Nanobody variants against the toxin RelE

The target is RelE, the toxin of a bacterial addiction module. Its sequence, which may cover only one domain, is: MKYKIEITEDVKTDLSWFKAQERKEILTGIKEQLLHEPMKETRNRKKLRDNSVAPWELRLGKYRIFYQVDNDIVTVVVISVGMKKHNILYIRGKEIKI

The site is a mostly helical surface where lysines and an arginine lie among hydrophobic and small polar side chains. The binder is a 122-residue nanobody that starts as: QVQLVESGGGVVQAGGSLRLSCAASGSTSNIHQMAWYRQAPGNVRRLVAAINTIRGAINYEDSVRGRFTISRDNAENTVSLQMNSLKPEDTAIYYCNVEFLDLVELEYRDSWGQGTQVTVSS

Predicted structure:
Amino acid sequence: MKYKIEITEDVKTDLSWFKAQERKEILTGIKEQLLHEPMKETRNRKKLRDNSVAPWELRLGKYRIFYQVDNDIVTVVVISVGMKKHNILYIRGKEIKI
Amino acid sequence: QVQLVESGGGVVQAGGSLRLSCAASGSTSNIHQMAWYRQAPGNVRRLVAAINTIRGAINYEDSVRGRFTISRDNAENTVSLQMNSLKPEDTAIYYCNVEFLDLVELEYRDSWGQGTQVTVSS
């Protein structure tokens, strides 16, 4: 089953904090990993405990993509995009604790 | 799909100035970056200056910093390049570029202008 992927306005802003090549890598990884079985836990896809960001995390190297899944409409909604640097998560250059 | 119309190129003496302009039309709501590139004969096309349309962040190639100024004009769909203190090595075809997010294919795409010649005489 192939999912639709939606990007929010907040994610467009998150992506503006990355270089052009990095943005392309992130979008490619999102398509490769989230079009199919976005709610199957893998090395790269993790269900998160309750937190202020999102119910799911995709790990693409240093990048972190936070998303939710609406199975009623077969859609992945990307919520936030950030990066790990020295094991600290940054979104828009700000440290975020999950 | 974004269409670009460039203007302002020409021939100028070393030390002179030119202003390039580029108007974007079409599906402009997803433009993330507007930029100028240049290509001298026998060389690859290289970034000259870019402005991020979401955060307003600006980047310049080192060789033009302090001499060139990129700006967005009225309606935010026009980008200009003010080129001062021009040198013979600035001679090139200058290309307007926009980067936009294609929400259907979920990928970043580029649109390019046709290019405008800038020639700086010594």

Numbering runs sequentially along each chain rather than by an antibody scheme. The binder's CDR1 loop initially meets target Lys12, CDR2 sits by target Thr13, Ser16 and Trp17, and CDR3 reaches target residues from Ile5 to Lys31. All structures and binding outcomes here are computed estimates, and none has been measured. Each variant makes its swaps in the incumbent, the best binder design so far.

1. Is the binder predicted to become less sticky with p.Arg55Thr in CDR2 and p.Leu101Val and p.Tyr108Phe in CDR3? Arg55 lies against target Ser16 and Trp17 and hydrogen-bonds to the Ser16 backbone, Leu101 touches target Lys12, and Tyr108 rests on target Arg23, Lys24 and Leu27. Yes, far less sticky in the model. No reliable pose emerges, so new contacts are unknown. Each swap trims a contacting side chain, which may explain the loss.

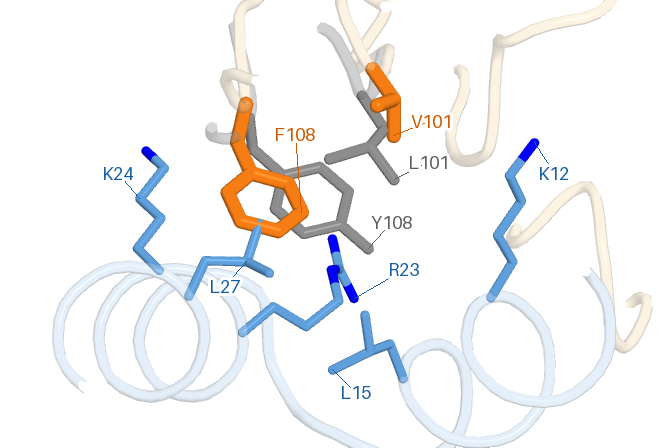
Swaps p.Tyr108Phe and p.Leu101Val are laid onto the earlier pose near target Lys12, Arg23 and Leu27, with old side chains gray, new ones orange and target residues blue. These views use one predicted model apiece and draw its polar contacts as dashes; some don't hold up in repeat predictions, and the text doesn't count them.

2. Are p.Arg55Lys and the CDR3 swaps p.Leu103Met and p.Leu106Thr expected to increase affinity? Arg55 meets target Ser16 and Trp17, Leu103 grazes target Lys12, and Leu106 nestles among target Ile5, Ile7, Leu27 and Lys31, with a backbone hydrogen bond to the last. No, a large decrease is expected. The binder cannot be placed with confidence. Small, polar threonine may suit that hydrophobic patch poorly, though the other swaps could contribute.

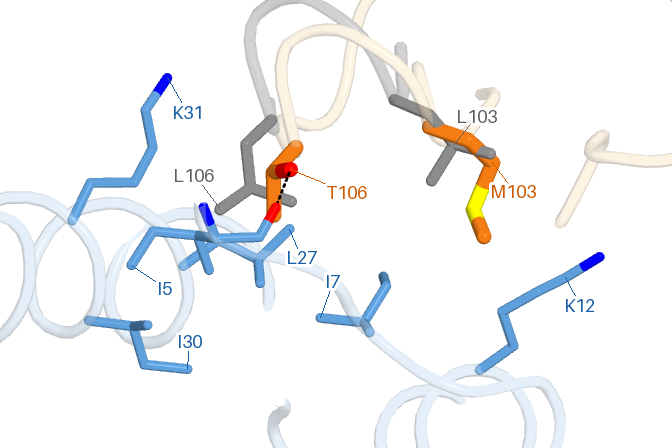
Swaps p.Leu106Thr and p.Leu103Met appear with target Ile5, Ile7, Lys12, Leu27 and Lys31.

3. Which direction does predicted affinity move with p.His32Gln, at a CDR1 histidine that leans on target Lys12? Upward, and this variant becomes the incumbent. Gln32 rests against target Arg23 instead. The swap stands alone and earns the credit, perhaps because a flexible, neutral side chain fits between these basic residues better than a ring.

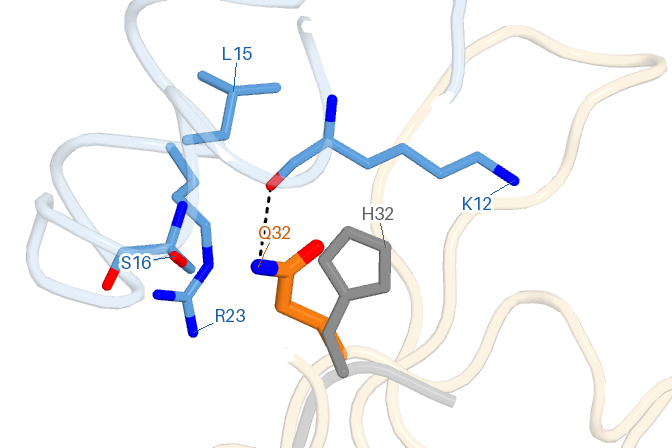
Swap p.His32Gln appears with target Lys12, Leu15, Ser16 and Arg23.

4. Is the variant with p.Gln32Ile, p.Leu103Lys and p.Val104Glu predicted to be a poorer binder than the incumbent? Gln32 touches target Arg23, while Leu103 and Val104 in CDR3 make no lasting contact. Yes, it is modelled as poorer. Ile32 touches target Ser16 and Arg23, binder Asn52 gains a hydrogen bond to the Ser16 backbone, and Glu104 stays free. Lys103, however, sits near target Lys12, and repulsion between them may outweigh the gains.

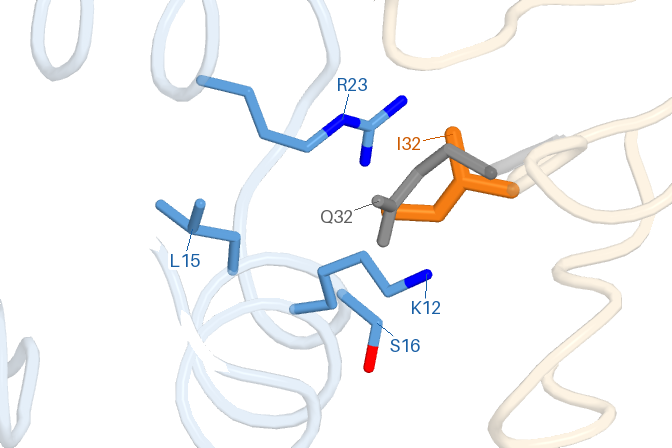
Swap p.Gln32Ile is shown beside target Lys12, Leu15, Ser16 and Arg23.

5. In what direction, if any, would p.Asn30Arg move predicted binding, given that this CDR1 asparagine hydrogen-bonds to target Lys12? Downward. Arg30 puts a positive charge beside that lysine, so a favorable bond probably gives way to repulsion. Binder Leu103 picks up target Ile7 and Lys12, but Gln32 loses target Arg23 and Tyr108 loses target Leu15.

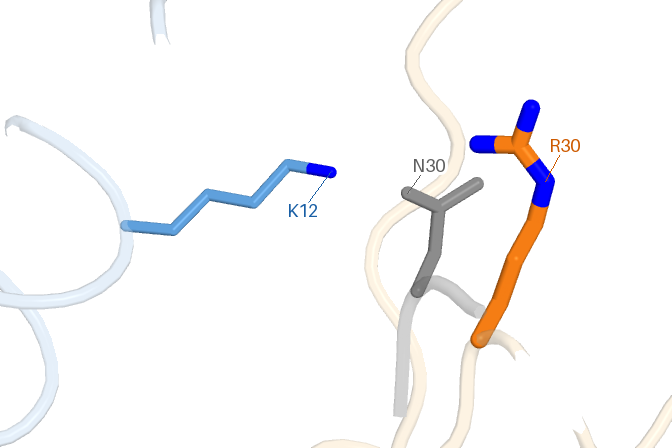
Swap p.Asn30Arg is shown beside target Lys12.

6. Would the CDR3 swaps p.Phe100Tyr, p.Leu103Lys and p.Tyr108Gln leave predicted binding any different? Phe100 and Leu103 have no regular partner, while Tyr108 now covers target Leu15, Arg23 and Leu27. Yes, weaker binding is predicted. Tyr100 stays free, Lys103 touches target Ile7 and forms a salt bridge with Glu9, and Gln108 lies along target Arg23 and Lys24, hydrogen-bonding to the arginine. Binder Ser29 and Asn52 gain hydrogen bonds, and Leu101 trades target Lys12 for Ile7. These mostly favorable-looking contacts do not explain the decline.

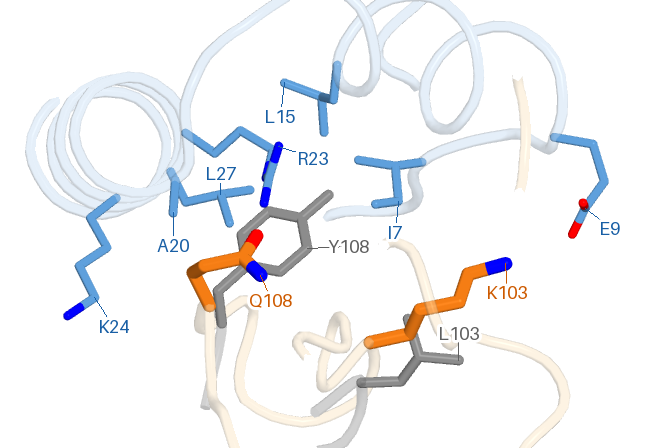
Swaps p.Tyr108Gln and p.Leu103Lys appear with target Ile7, Glu9, Arg23 and Lys24.

7. Does the modelled binder become less sticky with p.Ser29Lys, p.Leu106Asn and p.Tyr108Pro? Ser29 in CDR1 has no consistent contact, Leu106 sits against target Ile5, Ile7 and Lys31, and Tyr108 covers target Leu15, Arg23 and Leu27. Yes, it is predicted to be far less sticky. There is no dependable pose to inspect. Losing two large packing side chains is a plausible cause, and proline may also distort CDR3.

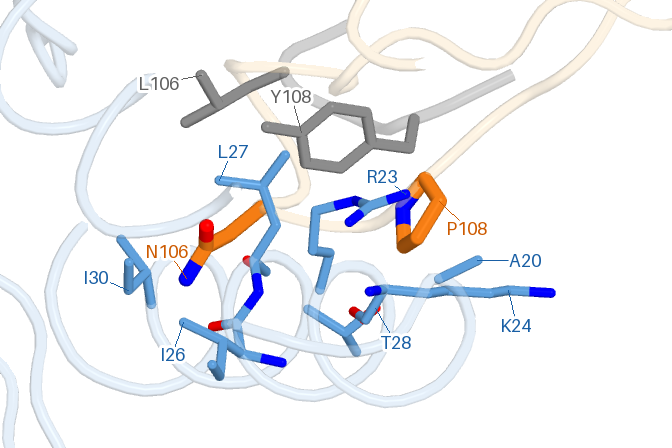
Swaps p.Leu106Asn and p.Tyr108Pro are laid onto the earlier pose near target Arg23, Lys24 and Leu27.

8. Is affinity expected to increase with p.Arg55Thr, p.Glu105Leu and p.Tyr108Phe? Arg55 engages target Ser16 and Trp17, Glu105 in CDR3 makes a backbone hydrogen bond to target Lys31, and Tyr108 covers target Leu15, Arg23 and Leu27. No, a large decrease is expected. Leu105 keeps the backbone bond, and Phe108 keeps the ring's contacts and adds target Lys24. Thr55 only brushes target Ser16, and binder Ile54 loses target Lys12, though Asn52 gains its bond to target Ser16. Losing the arginine's reach to Trp17 seems the likeliest cause, but it is not isolated.

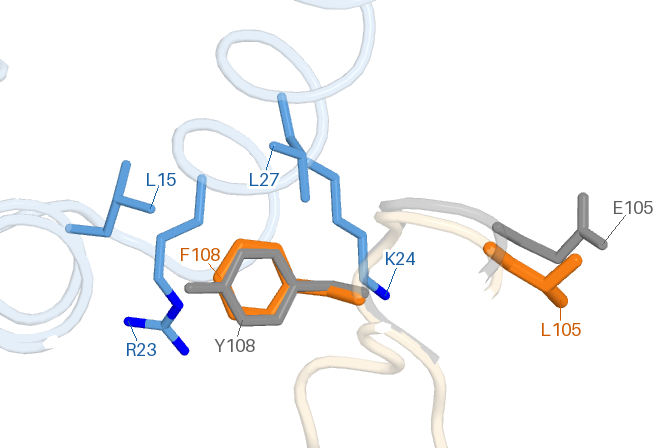
Swaps p.Tyr108Phe and p.Glu105Leu appear with target Leu15, Arg23, Lys24 and Leu27.

9. Which direction does computed affinity move with p.Gln33Arg, at a CDR1 glutamine that only skims target Arg23? Sharply downward. Arg33 finds no stable partner, while binder Gln32 loses target Arg23 and Tyr108 loses target Leu15. Added bulk and positive charge near the target's arginine may unsettle these neighboring contacts.

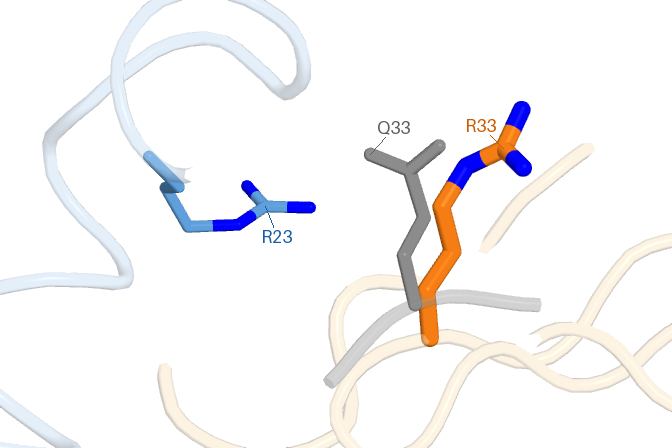
Swap p.Gln33Arg is shown with target Arg23.

10. Is the variant with p.Gln32Ile, p.Val104Glu and p.Tyr108Gln a poorer predicted binder than the incumbent? Gln32 touches target Arg23, Val104 is unengaged, and Tyr108 covers target Leu15, Arg23 and Leu27. No, it is predicted to bind better, and all three swaps carry forward. Ile32 spans target Ser16 and Arg23, Glu104 stays free, and Gln108 lies against target Ala20, Arg23 and Lys24, hydrogen-bonding to the arginine. Binder Asn52 bonds to the target's Ser16 backbone, and Leu103 reaches target Ile7. Variant 4 shares the first two swaps, so the difference lies in adding Gln108, keeping Leu103, or both.

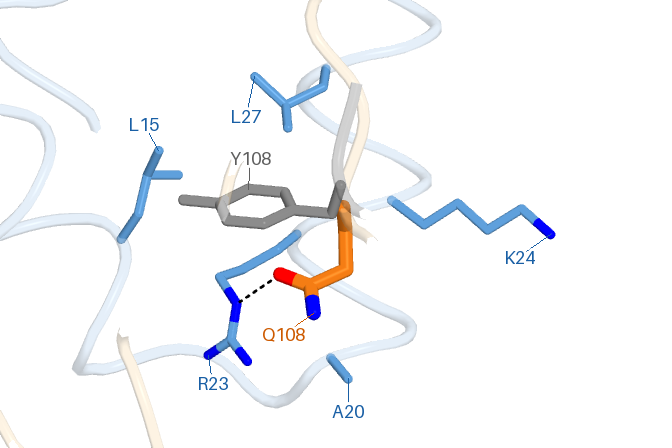
Swap p.Tyr108Gln appears with target Leu15, Ala20, Arg23, Lys24 and Leu27.

11. In what direction, if any, would p.Glu105Gln, p.Leu106Glu and p.Gln108Glu move modelled binding? Glu105 and Leu106 make backbone bonds to target Lys31, Leu106 also covers target Ile5 and Ile7, and Gln108 bonds to target Arg23. Steeply downward. The binder shifts, leaving Gln105 and Glu108 without regular partners and Glu106 touching only target Lys31. New contacts form with target Leu15 and Arg23, while others with Ile7, Thr13 and Ser16 disappear. Placing a charge on the hydrophobic patch may be what displaces CDR3.

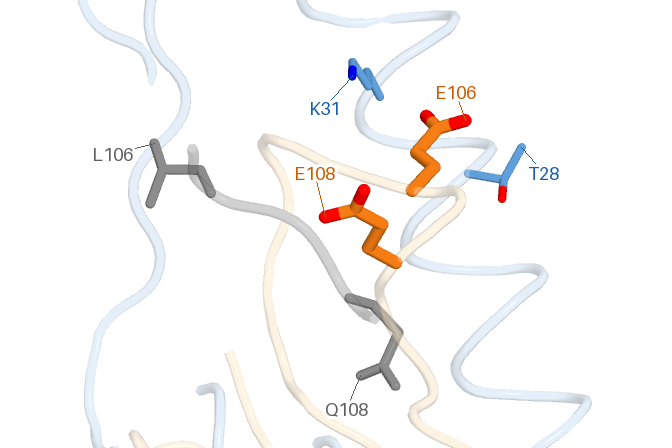
Swaps p.Leu106Glu and p.Gln108Glu appear with target Thr28 and Lys31, the old binder laid onto the new pose.

12. Would p.Ile54Lys, p.Phe100Tyr and p.Glu105Arg leave the nanobody binding any differently in the model? Ile54 in CDR2 rests on target Thr13 and Ser16, Phe100 is unengaged, and Glu105 bonds through its backbone to target Lys31. Yes, it is predicted to bind more strongly, and this variant becomes the incumbent. Lys54 forms a salt bridge with target Glu9 while lying along Lys12, Thr13 and Ser16. Tyr100 stays free and Arg105 keeps the backbone bond. Binder Leu101 gains target Leu15, while Arg55 and Leu106 lose their hydrogen bonds. The new charge pair plausibly drives the gain, though no variant tests it alone.

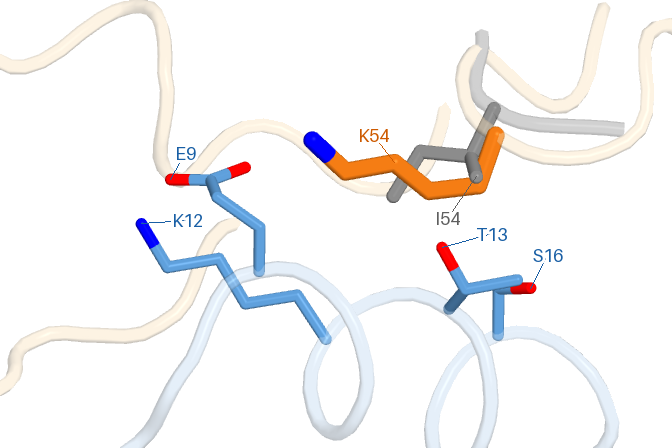
Swap p.Ile54Lys is shown among target Glu9, Lys12, Thr13 and Ser16.

13. Is the binder expected to become less sticky with p.Asn30Ser, p.Asn52Tyr and p.Glu99Leu? Asn30 hydrogen-bonds to target Lys12, Asn52 in CDR2 bonds to the target's Ser16 backbone, and Glu99 in CDR3 forms a salt bridge with target Arg23. Yes, far less sticky by prediction. No trustworthy pose results, possibly because all three loops lose a polar anchor at once.

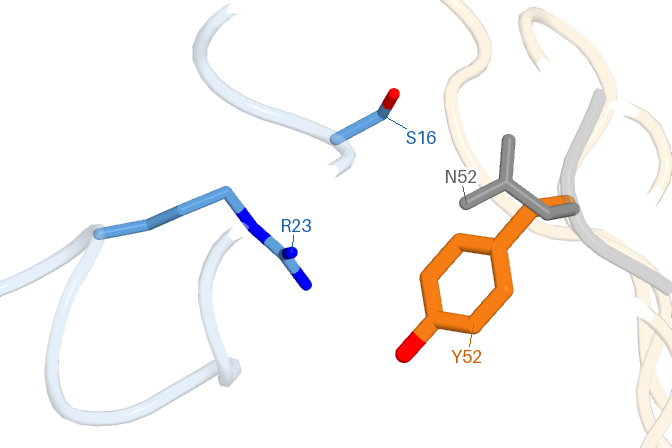
Swap p.Asn52Tyr appears with target Ser16 and Arg23.

14. Are p.Gln33Lys, p.Arg105Leu and p.Gln108Phe expected to increase affinity? Gln33 has no persistent contact, Arg105 makes a backbone bond to target Lys31, and Gln108 touches target Ala20 and Lys24 and bonds to Arg23. No, a decrease is expected. Lys33 stays free, Leu105 keeps the backbone bond, and Phe108 covers target Leu15, Arg23 and Leu27. Elsewhere, contacts grow at target Ile7 and Lys31 and thin at Lys12, Leu15 and Ser16. The lost hydrogen bond to target Arg23, or the positive charge at binder position 33, may be responsible.

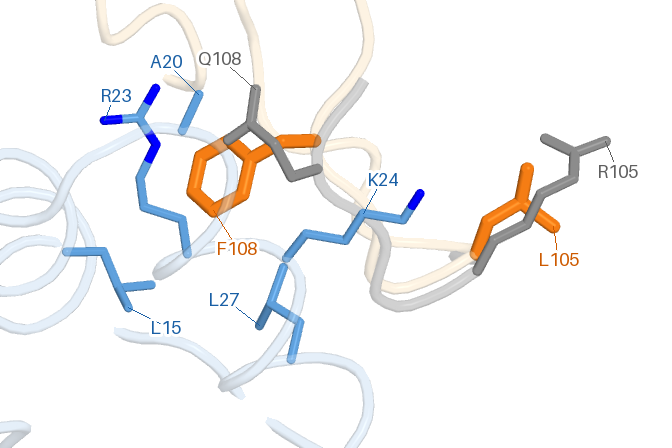
Swaps p.Gln108Phe and p.Arg105Leu appear with target Leu15, Ala20, Arg23, Lys24 and Leu27.

15. Which direction does predicted affinity move with p.Ile32Leu, p.Leu103Ile and p.Leu106Gly? Ile32 now touches target Lys12, Ser16 and Arg23, Leu103 meets target Ile7, and Leu106 rests on target Ile5 and Lys31. Far downward. Ile103 keeps its partner, but Leu32 retains only target Arg23, Gly106 merely grazes target Leu27, Thr28 and Lys31, and binder Leu101 loses target Lys12. Glycine probably leaves the hydrophobic patch uncovered, and the changed branching at position 32 may add to the cost.

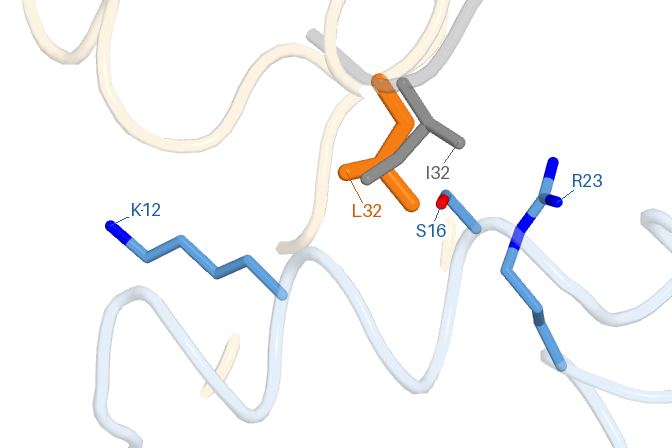
Swap p.Ile32Leu is shown beside target Lys12, Ser16 and Arg23.

16. Is p.Asn30Arg predicted to make a poorer binder than the present incumbent, where Asn30 still hydrogen-bonds to target Lys12? Yes, a far poorer one in the model. Arg30 again sits close to that lysine, while binder Lys54 loses its packing against target Lys12 and Thr13 and Leu101 loses target Leu15. As in variant 5, repulsion is the likely reason.

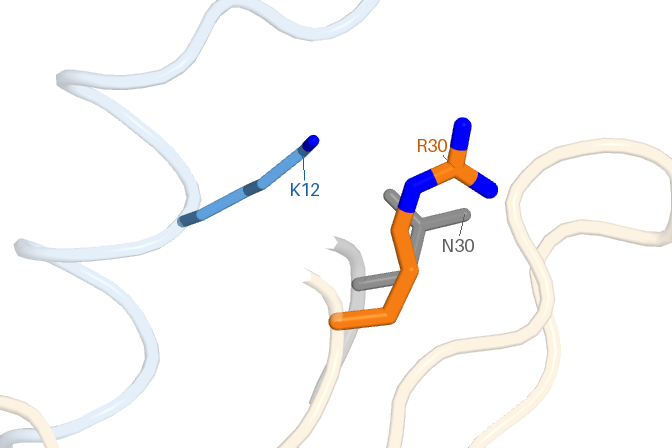
Swap p.Asn30Arg appears with target Lys12.

The best design overall is variant 12, predicted to bind far better than the start. It carries p.His32Ile, p.Ile54Lys, p.Phe100Tyr, p.Val104Glu, p.Glu105Arg and p.Tyr108Gln, and its sequence is: QVQLVESGGGVVQAGGSLRLSCAASGSTSNIIQMAWYRQAPGNVRRLVAAINTKRGAINYEDSVRGRFTISRDNAENTVSLQMNSLKPEDTAIYYCNVEYLDLERLEQRDSWGQGTQVTVSS

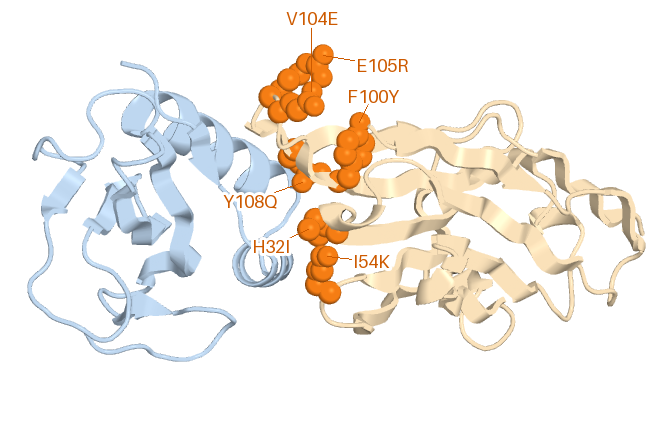
The whole final complex shows the target in pale blue and the binder in pale orange, with side chains that differ from the start as orange spheres.

What does this target want from a binder? The predictions favor neutral polar or acidic partners for its basic residues: Asn30 for target Lys12, Glu99 and Gln108 for target Arg23, and Glu107 for target Lys31. They favor hydrophobic side chains alongside, with Ile32 between target Lys12, Ser16 and Arg23, Leu101 on target Lys12 and Leu15, Leu103 on target Ile7, and Leu106 on target Ile5 and Lys31. In CDR2 they favor Asn52 bonding to the target's Ser16 backbone, and long basic side chains, with Lys54 reaching target Glu9 and Arg55 lying on target Trp17. Binder position 105 acts through its backbone, and positions 100 and 104 show no lasting contact.

The predictions most clearly disfavor arginine at binder positions 30 and 33, near the target's own positive charges. With less certainty, since these swaps come in groups, they also disfavor lysine at position 103, replacing Arg55, and putting a small, polar or charged residue in place of Leu106.